Mutations in a nanobody directed at a DUF3168 domain-containing protein

Target, a DUF3168 domain-containing protein: MISPQKCLFDYYFKLIQEKGFPVYDYLPLKDEPVTYPFVVLSQTQTVNYDTKYSRNDHIFLTIDVWGGRKQRKVVGEIADGLFNSAIGVVKTDVYTFYGQQNQQNLQMMIDTSVSNTVYQRANLTLELTVN

Starting nanobody, numbered sequentially: DVQLVESGGGLVQPGGSLRLSCAASGFTFSSYIMGWFRQAPGKEREFIGGINTDGSYTYYAVSVKGRFTISRDNSKNTLYLQMNSLRPEDTAVYYCAAASWFGFVLASDYQYWGQGTLVTVSS

Co-folded model of the target and the binder:
């Protein structure tokens, strides 16, 4: 049986591909040819918070959207869409996940770690529960 | 009322060019991602390409990449499709469509559709 964290990872990987954007489960090396914008889906984490009456697994998914210097608009559009996709019910074949707006985090930033090169970056942390 | 009206279709010889236009009204055009689709007789509707809200990003289906160019003029509420190096397999009804959130490829993501304009590529 697929784990909830792998199930959610696979759901978002497929969703991003179907929207027409390159998606990776690793950050491409700087000498690898990539098409901007692209999305990196990384780090799923399960946090169990059980009560006497129910199990509350919280699945965390980190998503980075990378764009070139002039691509702030489309990077923001992708990130906003992914943020909103995690609010409400996320239904898969195996599990049903639930997310609240206040559980999701999105931060837009500029990355200058490569000399004389500016990248647009949106960093998302999505948090969804499964029962 | 929301309207999308395509124009510029017609008969063209293989290797020729056409420019399609899509005039938009009844919604805030600059807030929508736009897409072009086509449907050949007896076939499913096929995604051609899309453009984000300010035109800074375009995405194309493999079948048309390098031959077709999408652009938009938000001051005129108009979407364009420049089609070059046309082939008989490009014969189809071409539709413009509008979506209010990210993603280009899935027809189900688009809320508003035009009625289509026929492009025929034949000797």

All structures and binding changes were computed from predicted interfaces, and none was measured.

1. The first step made Y57→R in the binder's CDR2 and G103→S in its CDR3. Y57 had rested against target F21, P37 and V74, while G103 had grazed target K19 and F21. With these mutations, predicted affinity fell sharply, and the starting design was kept. The variant could not be placed reliably. Arginine may have suited the nonpolar patch poorly, or serine may have crowded the CDR3 backbone.

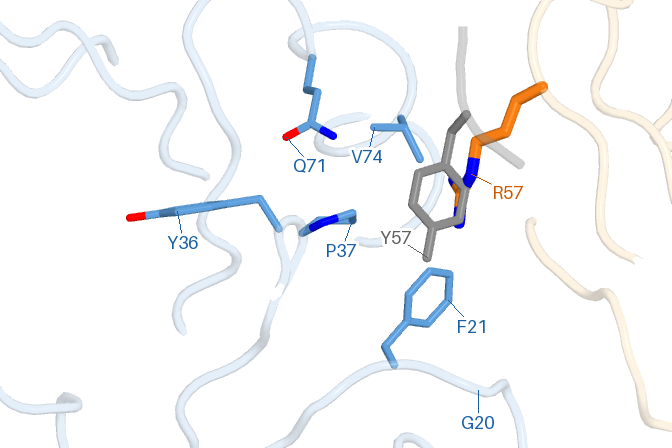
Y57→R, with the old side chain in gray, the new one in orange, and target G20, F21, Y36, P37, Q71 and V74 in blue. In every panel, a dashed line is a polar contact in that particular model; the text follows the consensus of the predictions, so the two can differ.

2. T53→S in CDR2 was paired with L106→S in CDR3. T53 had hydrogen-bonded to target E77, and L106 had lain against target E18. The pair gave essentially no change in predicted binding and was not retained. S53 kept the hydrogen bond and added another through its backbone, whereas S106 made no lasting contact. Either the leucine mattered little or the two effects cancelled.

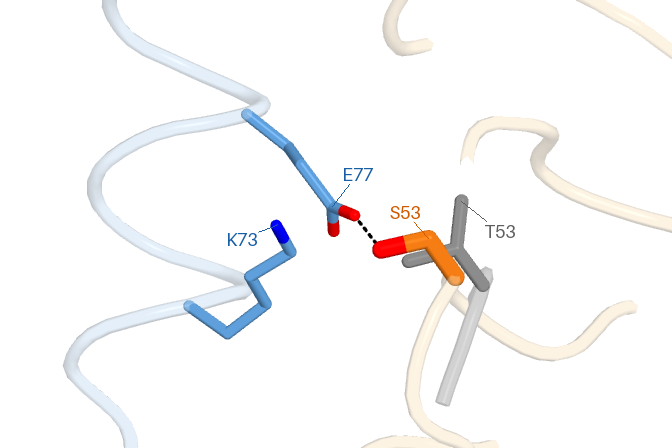
T53→S beside target K73 and E77.

3. I33→F in CDR1 and S108→G in CDR3 replaced residues that had no persistent target contact. The predicted direction of binding was upward, and this became the best design so far. F33 and binder T53 now both pressed against target E77, while G108 stayed free. The larger ring probably filled space beside the target helix, although its effect was not separated from the glycine's.

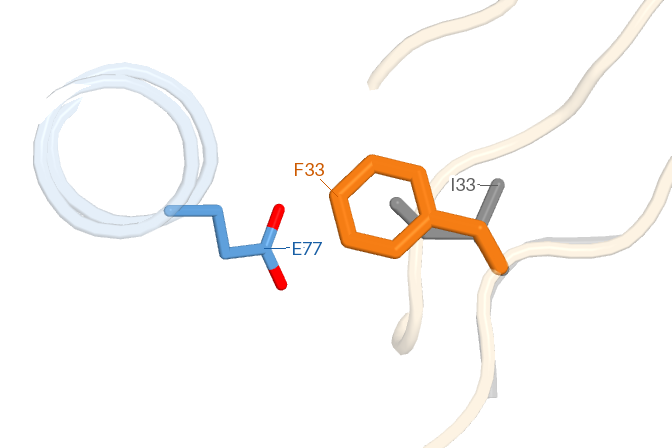
I33→F beside target E77.

4. D54→Q in CDR2 was combined with V105→H in CDR3. D54 had touched target K73, and V105 target K19. Modelled affinity dropped steeply, and both mutations were discarded. No dependable complex emerged to explain this. Removing a negative charge near one lysine, or adding bulk near the other, could have been responsible.

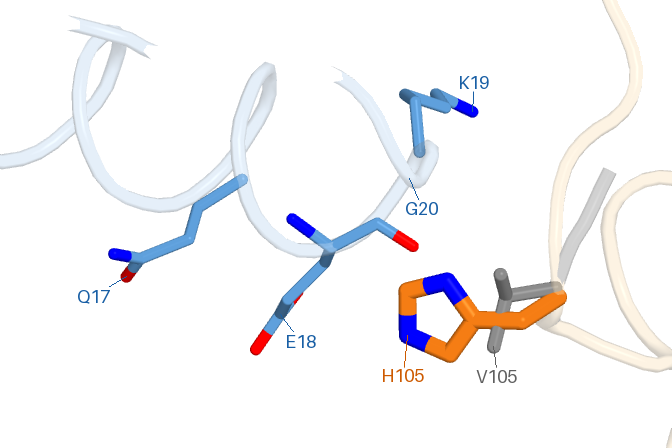
V105→H, laid onto the earlier design's pose, with target Q17, E18, K19 and G20.

5. F102→V and G103→W altered adjacent CDR3 residues. F102 had nestled among target K19, F21, I78, G81 and L82, and G103 had brushed K19. The result was a much worse predicted binder, which was set aside. Its binding mode was uncertain. Valine may have underfilled the largely hydrophobic site, and tryptophan may not have fitted where glycine had been.

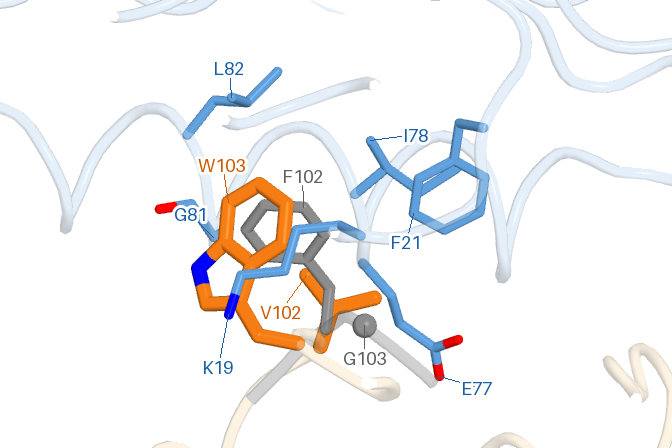
F102→V and G103→W with target K19, F21, E77, I78, G81 and L82.

6. This step combined T53→H, G103→W and the CDR3 mutation D109→Y. T53 had hydrogen-bonded to target E77, G103 had skimmed target K19, and D109 had formed a salt bridge with that lysine. Computed binding moved far downward, so the step 3 design stood. No reliable arrangement was found. The mutations removed a charge pair and introduced three rings, any of which might have disrupted the fit.

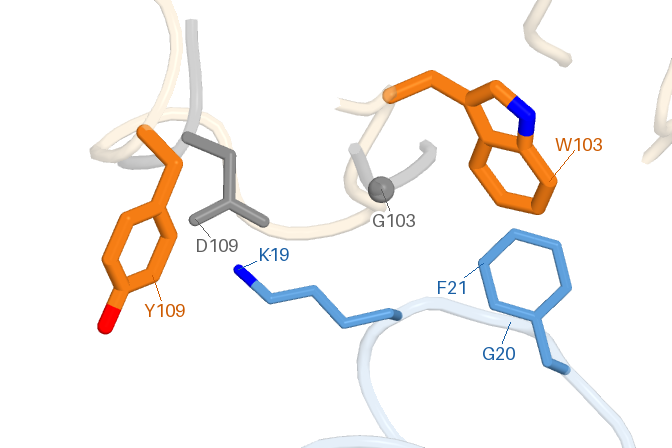
D109→Y and G103→W, laid onto the earlier design's pose, with target K19, G20 and F21.

7. T53→S was tried with V105→R. T53 had both bonded to and leaned on target E77, and V105 had contacted target K19. Where these mutations were made, predicted affinity declined, and neither was kept. S53 held only the hydrogen bond. R105 bonded to the backbone of target Q17 and lay along E18 and G20. Since T53→S had been tolerated in step 2, arginine was the likelier cause, though its new contacts did not explain the loss.

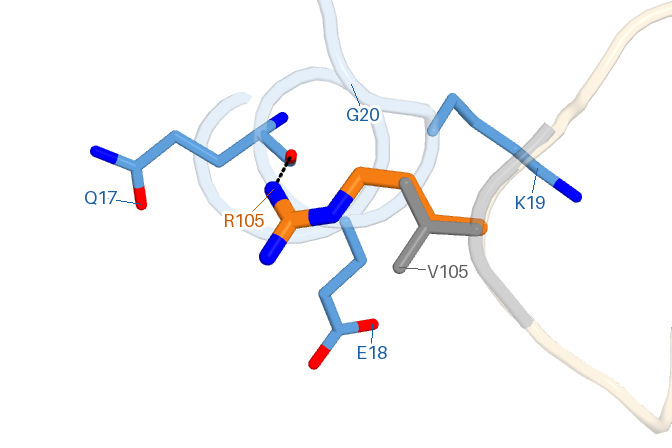
V105→R with target Q17, E18, K19 and G20.

8. T53→L and G103→S changed a hydrogen-bond partner of target E77 and the glycine bordering target K19. They yielded a far weaker binder in the model and were dropped. The variant had no well-defined position on the target. Leucine lacked the hydroxyl that had engaged E77, but the outcome also matched every earlier replacement of G103, suggesting a need for glycine's small size or flexibility.

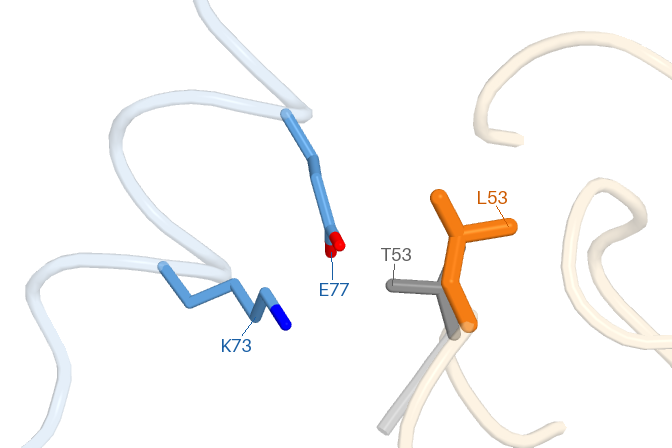
T53→L beside target K73 and E77.

9. Y57→L and F102→I exchanged two aromatic residues for aliphatic ones. Y57 had covered target F21, P37 and V74, and F102 the patch around target F21, I78 and L82. Expected binding went sharply downward, and the pair was rejected. No credible complex was obtained. Hydrophobicity alone was apparently insufficient, perhaps because position 57 needed a ring or position 102 disfavored branching next to the backbone.

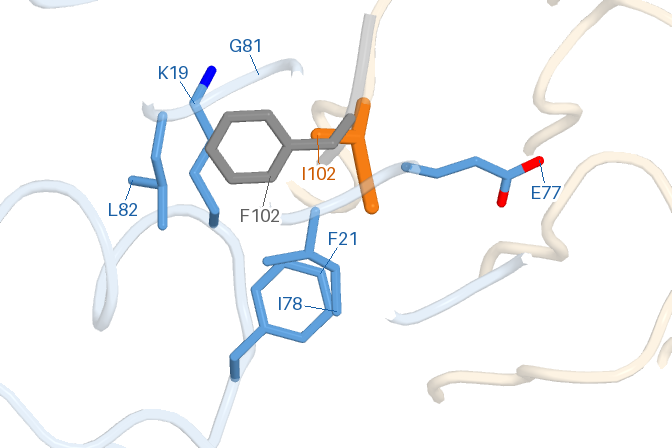
F102→I with target K19, F21, E77, I78, G81 and L82.

10. F33→S accompanied Y57→F. F33 had rested on target E77, and Y57 on target F21, P37 and V74. With this pair, computed affinity decreased, leaving the best design so far unchanged. F57 preserved the tyrosine's contacts, whereas S33 no longer held any. The loss therefore probably arose at position 33, although a role for the tyrosine hydroxyl was not excluded.

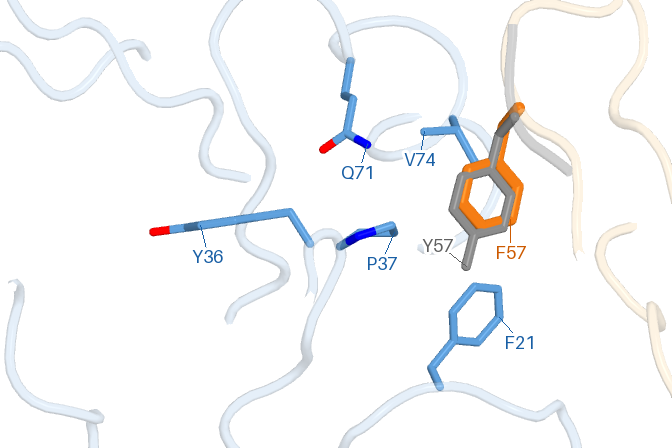
Y57→F with target F21, Y36, P37, Q71 and V74.

11. Y57→M, G103→Y and D109→Y were made together. Y57 had occupied the patch around target P37, G103 had sat at the edge of target K19, and D109 had paired with that lysine's charge. The outcome was a much poorer predicted binder, which was not pursued. It could not be positioned with confidence. The lost ring, the lost salt bridge and crowding at position 103 were all plausible causes.

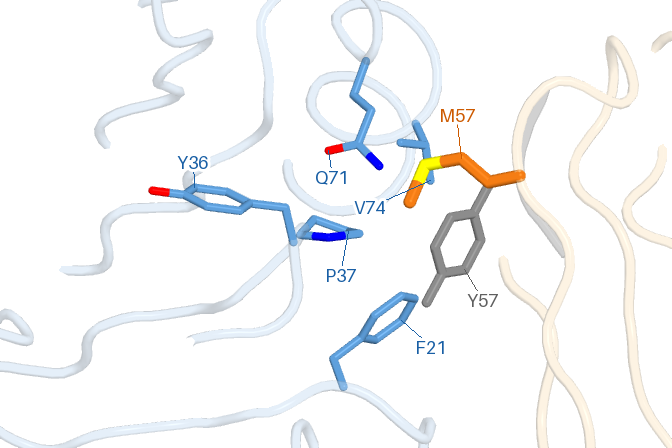
Y57→M, laid onto the earlier design's pose, with target F21, Y36, P37, Q71 and V74.

12. Y59→R in CDR2 was combined with F102→L. Y59 had touched G20 in a target loop, and F102 had contacted target K19, F21, I78, G81 and L82. Predicted binding moved upward, making this the best design so far. R59 stayed against G20 and hydrogen-bonded to its backbone. L102 kept K19, F21 and I78 and bonded to K19 through its own backbone, while binder W101 also came to rest on K19. The added hydrogen bonds may have outweighed leucine's smaller footprint, but neither mutation was tested alone.

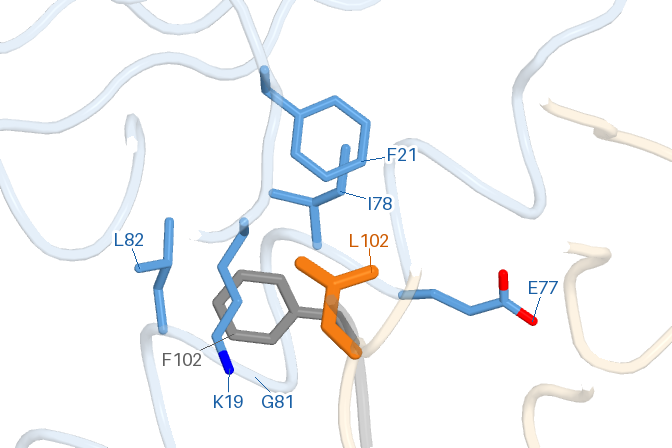
F102→L with target K19, F21, E77, I78, G81 and L82.

13. F33→Y was paired with V105→R. F33 had lain against target E77, and V105 had only lightly met target E18, K19 and G20. With these mutations, modelled affinity fell, and the step 12 design was kept. Y33 still contacted E77, while R105 bonded to the backbones of target Q17 and E18 and touched G20. As in step 7, confining a long, charged side chain near target K19 may have cost more than those bonds returned, though the added hydroxyl could also have contributed.

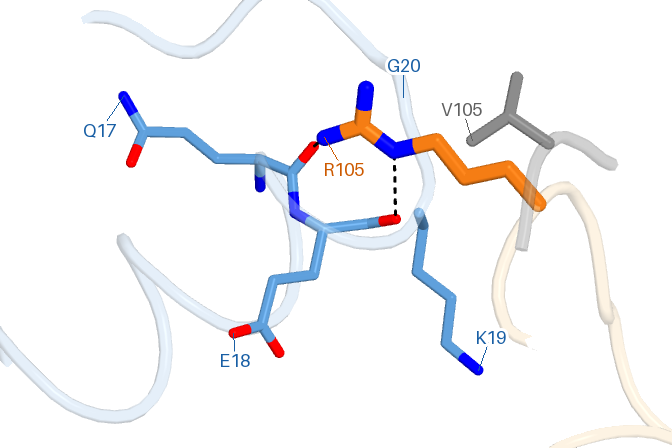
V105→R beside target Q17, E18, K19 and G20.

14. T53→S and V105→G were combined with the reversion R59→Y. T53 had bonded to target E77, R59 had bonded to the backbone of target G20, and V105 had grazed target E18, K19 and G20. Together they gave a better predicted binder, which became the best design so far. The nanobody shifted on the target. S53 lost steady contact, Y59 met target F21, and G105 lay just within reach of target L15, K19 and S85. Binder F47, in the framework, settled against target K19, and binder D54 formed a salt bridge with target K73. Binder Y57 left target F21 and hydrogen-bonded to E77. Glycine may have let CDR3 reseat itself, but the gain belonged to the mutations jointly.

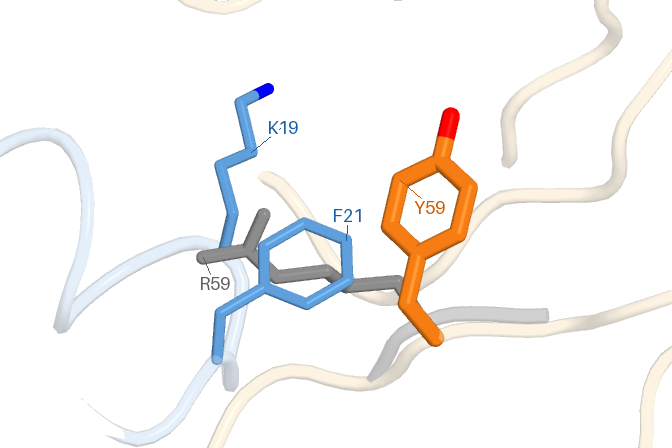
R59→Y, with the old binder laid onto the new pose, beside target K19 and F21.

15. Y57→N was made with F104→P in CDR3. Y57 had contacted target V74 and bonded to E77, while F104 had sat among target L15, I16, K19, F21, I78, G81 and L82. The predicted direction of binding was steeply downward, and both mutations were discarded. No trustworthy placement was found. Proline probably left the hydrophobic site unfilled and constrained the loop, and asparagine may have been too short to replace tyrosine.

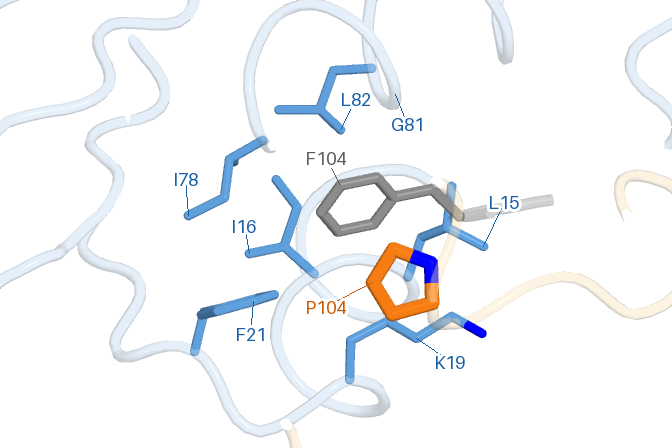
F104→P, laid onto the earlier design's pose, with target L15, I16, K19, F21, I78, G81 and L82.

The best design overall came from step 14 and carried I33→F, T53→S, F102→L, V105→G and S108→G. Its interface was modelled with confidence, and it was predicted to bind far better than the starting nanobody.

Final sequence: DVQLVESGGGLVQPGGSLRLSCAASGFTFSSYFMGWFRQAPGKEREFIGGINSDGSYTYYAVSVKGRFTISRDNSKNTLYLQMNSLRPEDTAVYYCAAASWLGFGLAGDYQYWGQGTLVTVSS

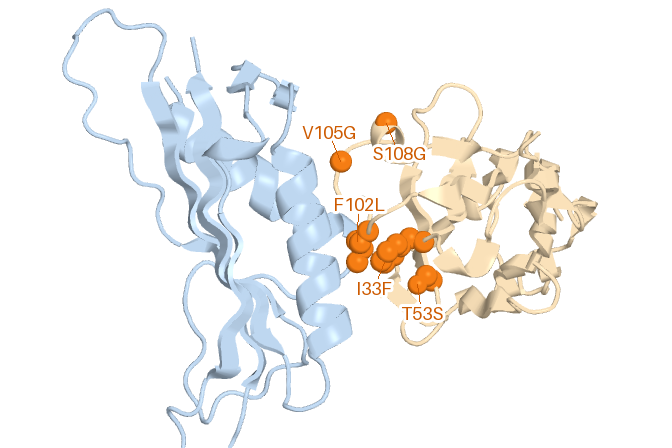
The final complex, with the target in pale blue, the binder in pale orange and the side chains that differ from the start as orange spheres.

Overall, the predictions favored hydrophobic CDR3 residues on the surface formed by the target's helices and F21, with phenylalanine at binder position 104 and leucine at 102. They favored glycine at 103, whose backbone finally bonded to target K19, and a small residue at 105. Around target E77, the preferred design had phenylalanine at 33, an aromatic ring at 57, and hydrogen bonds from N52 and Y57, with an acidic residue at 54 facing target K73. Binder F47, Y59 and W101 added aromatic contacts with target K19, F21 and N84, respectively, and framework K65 bonded to the backbone of target G20. Although mutations were always tested in combination, the predictions argued against any side chain at 103, arginine or histidine at 105, nonaromatic residues at 57, valine or isoleucine at 102, bulky residues at 53 and proline at 104.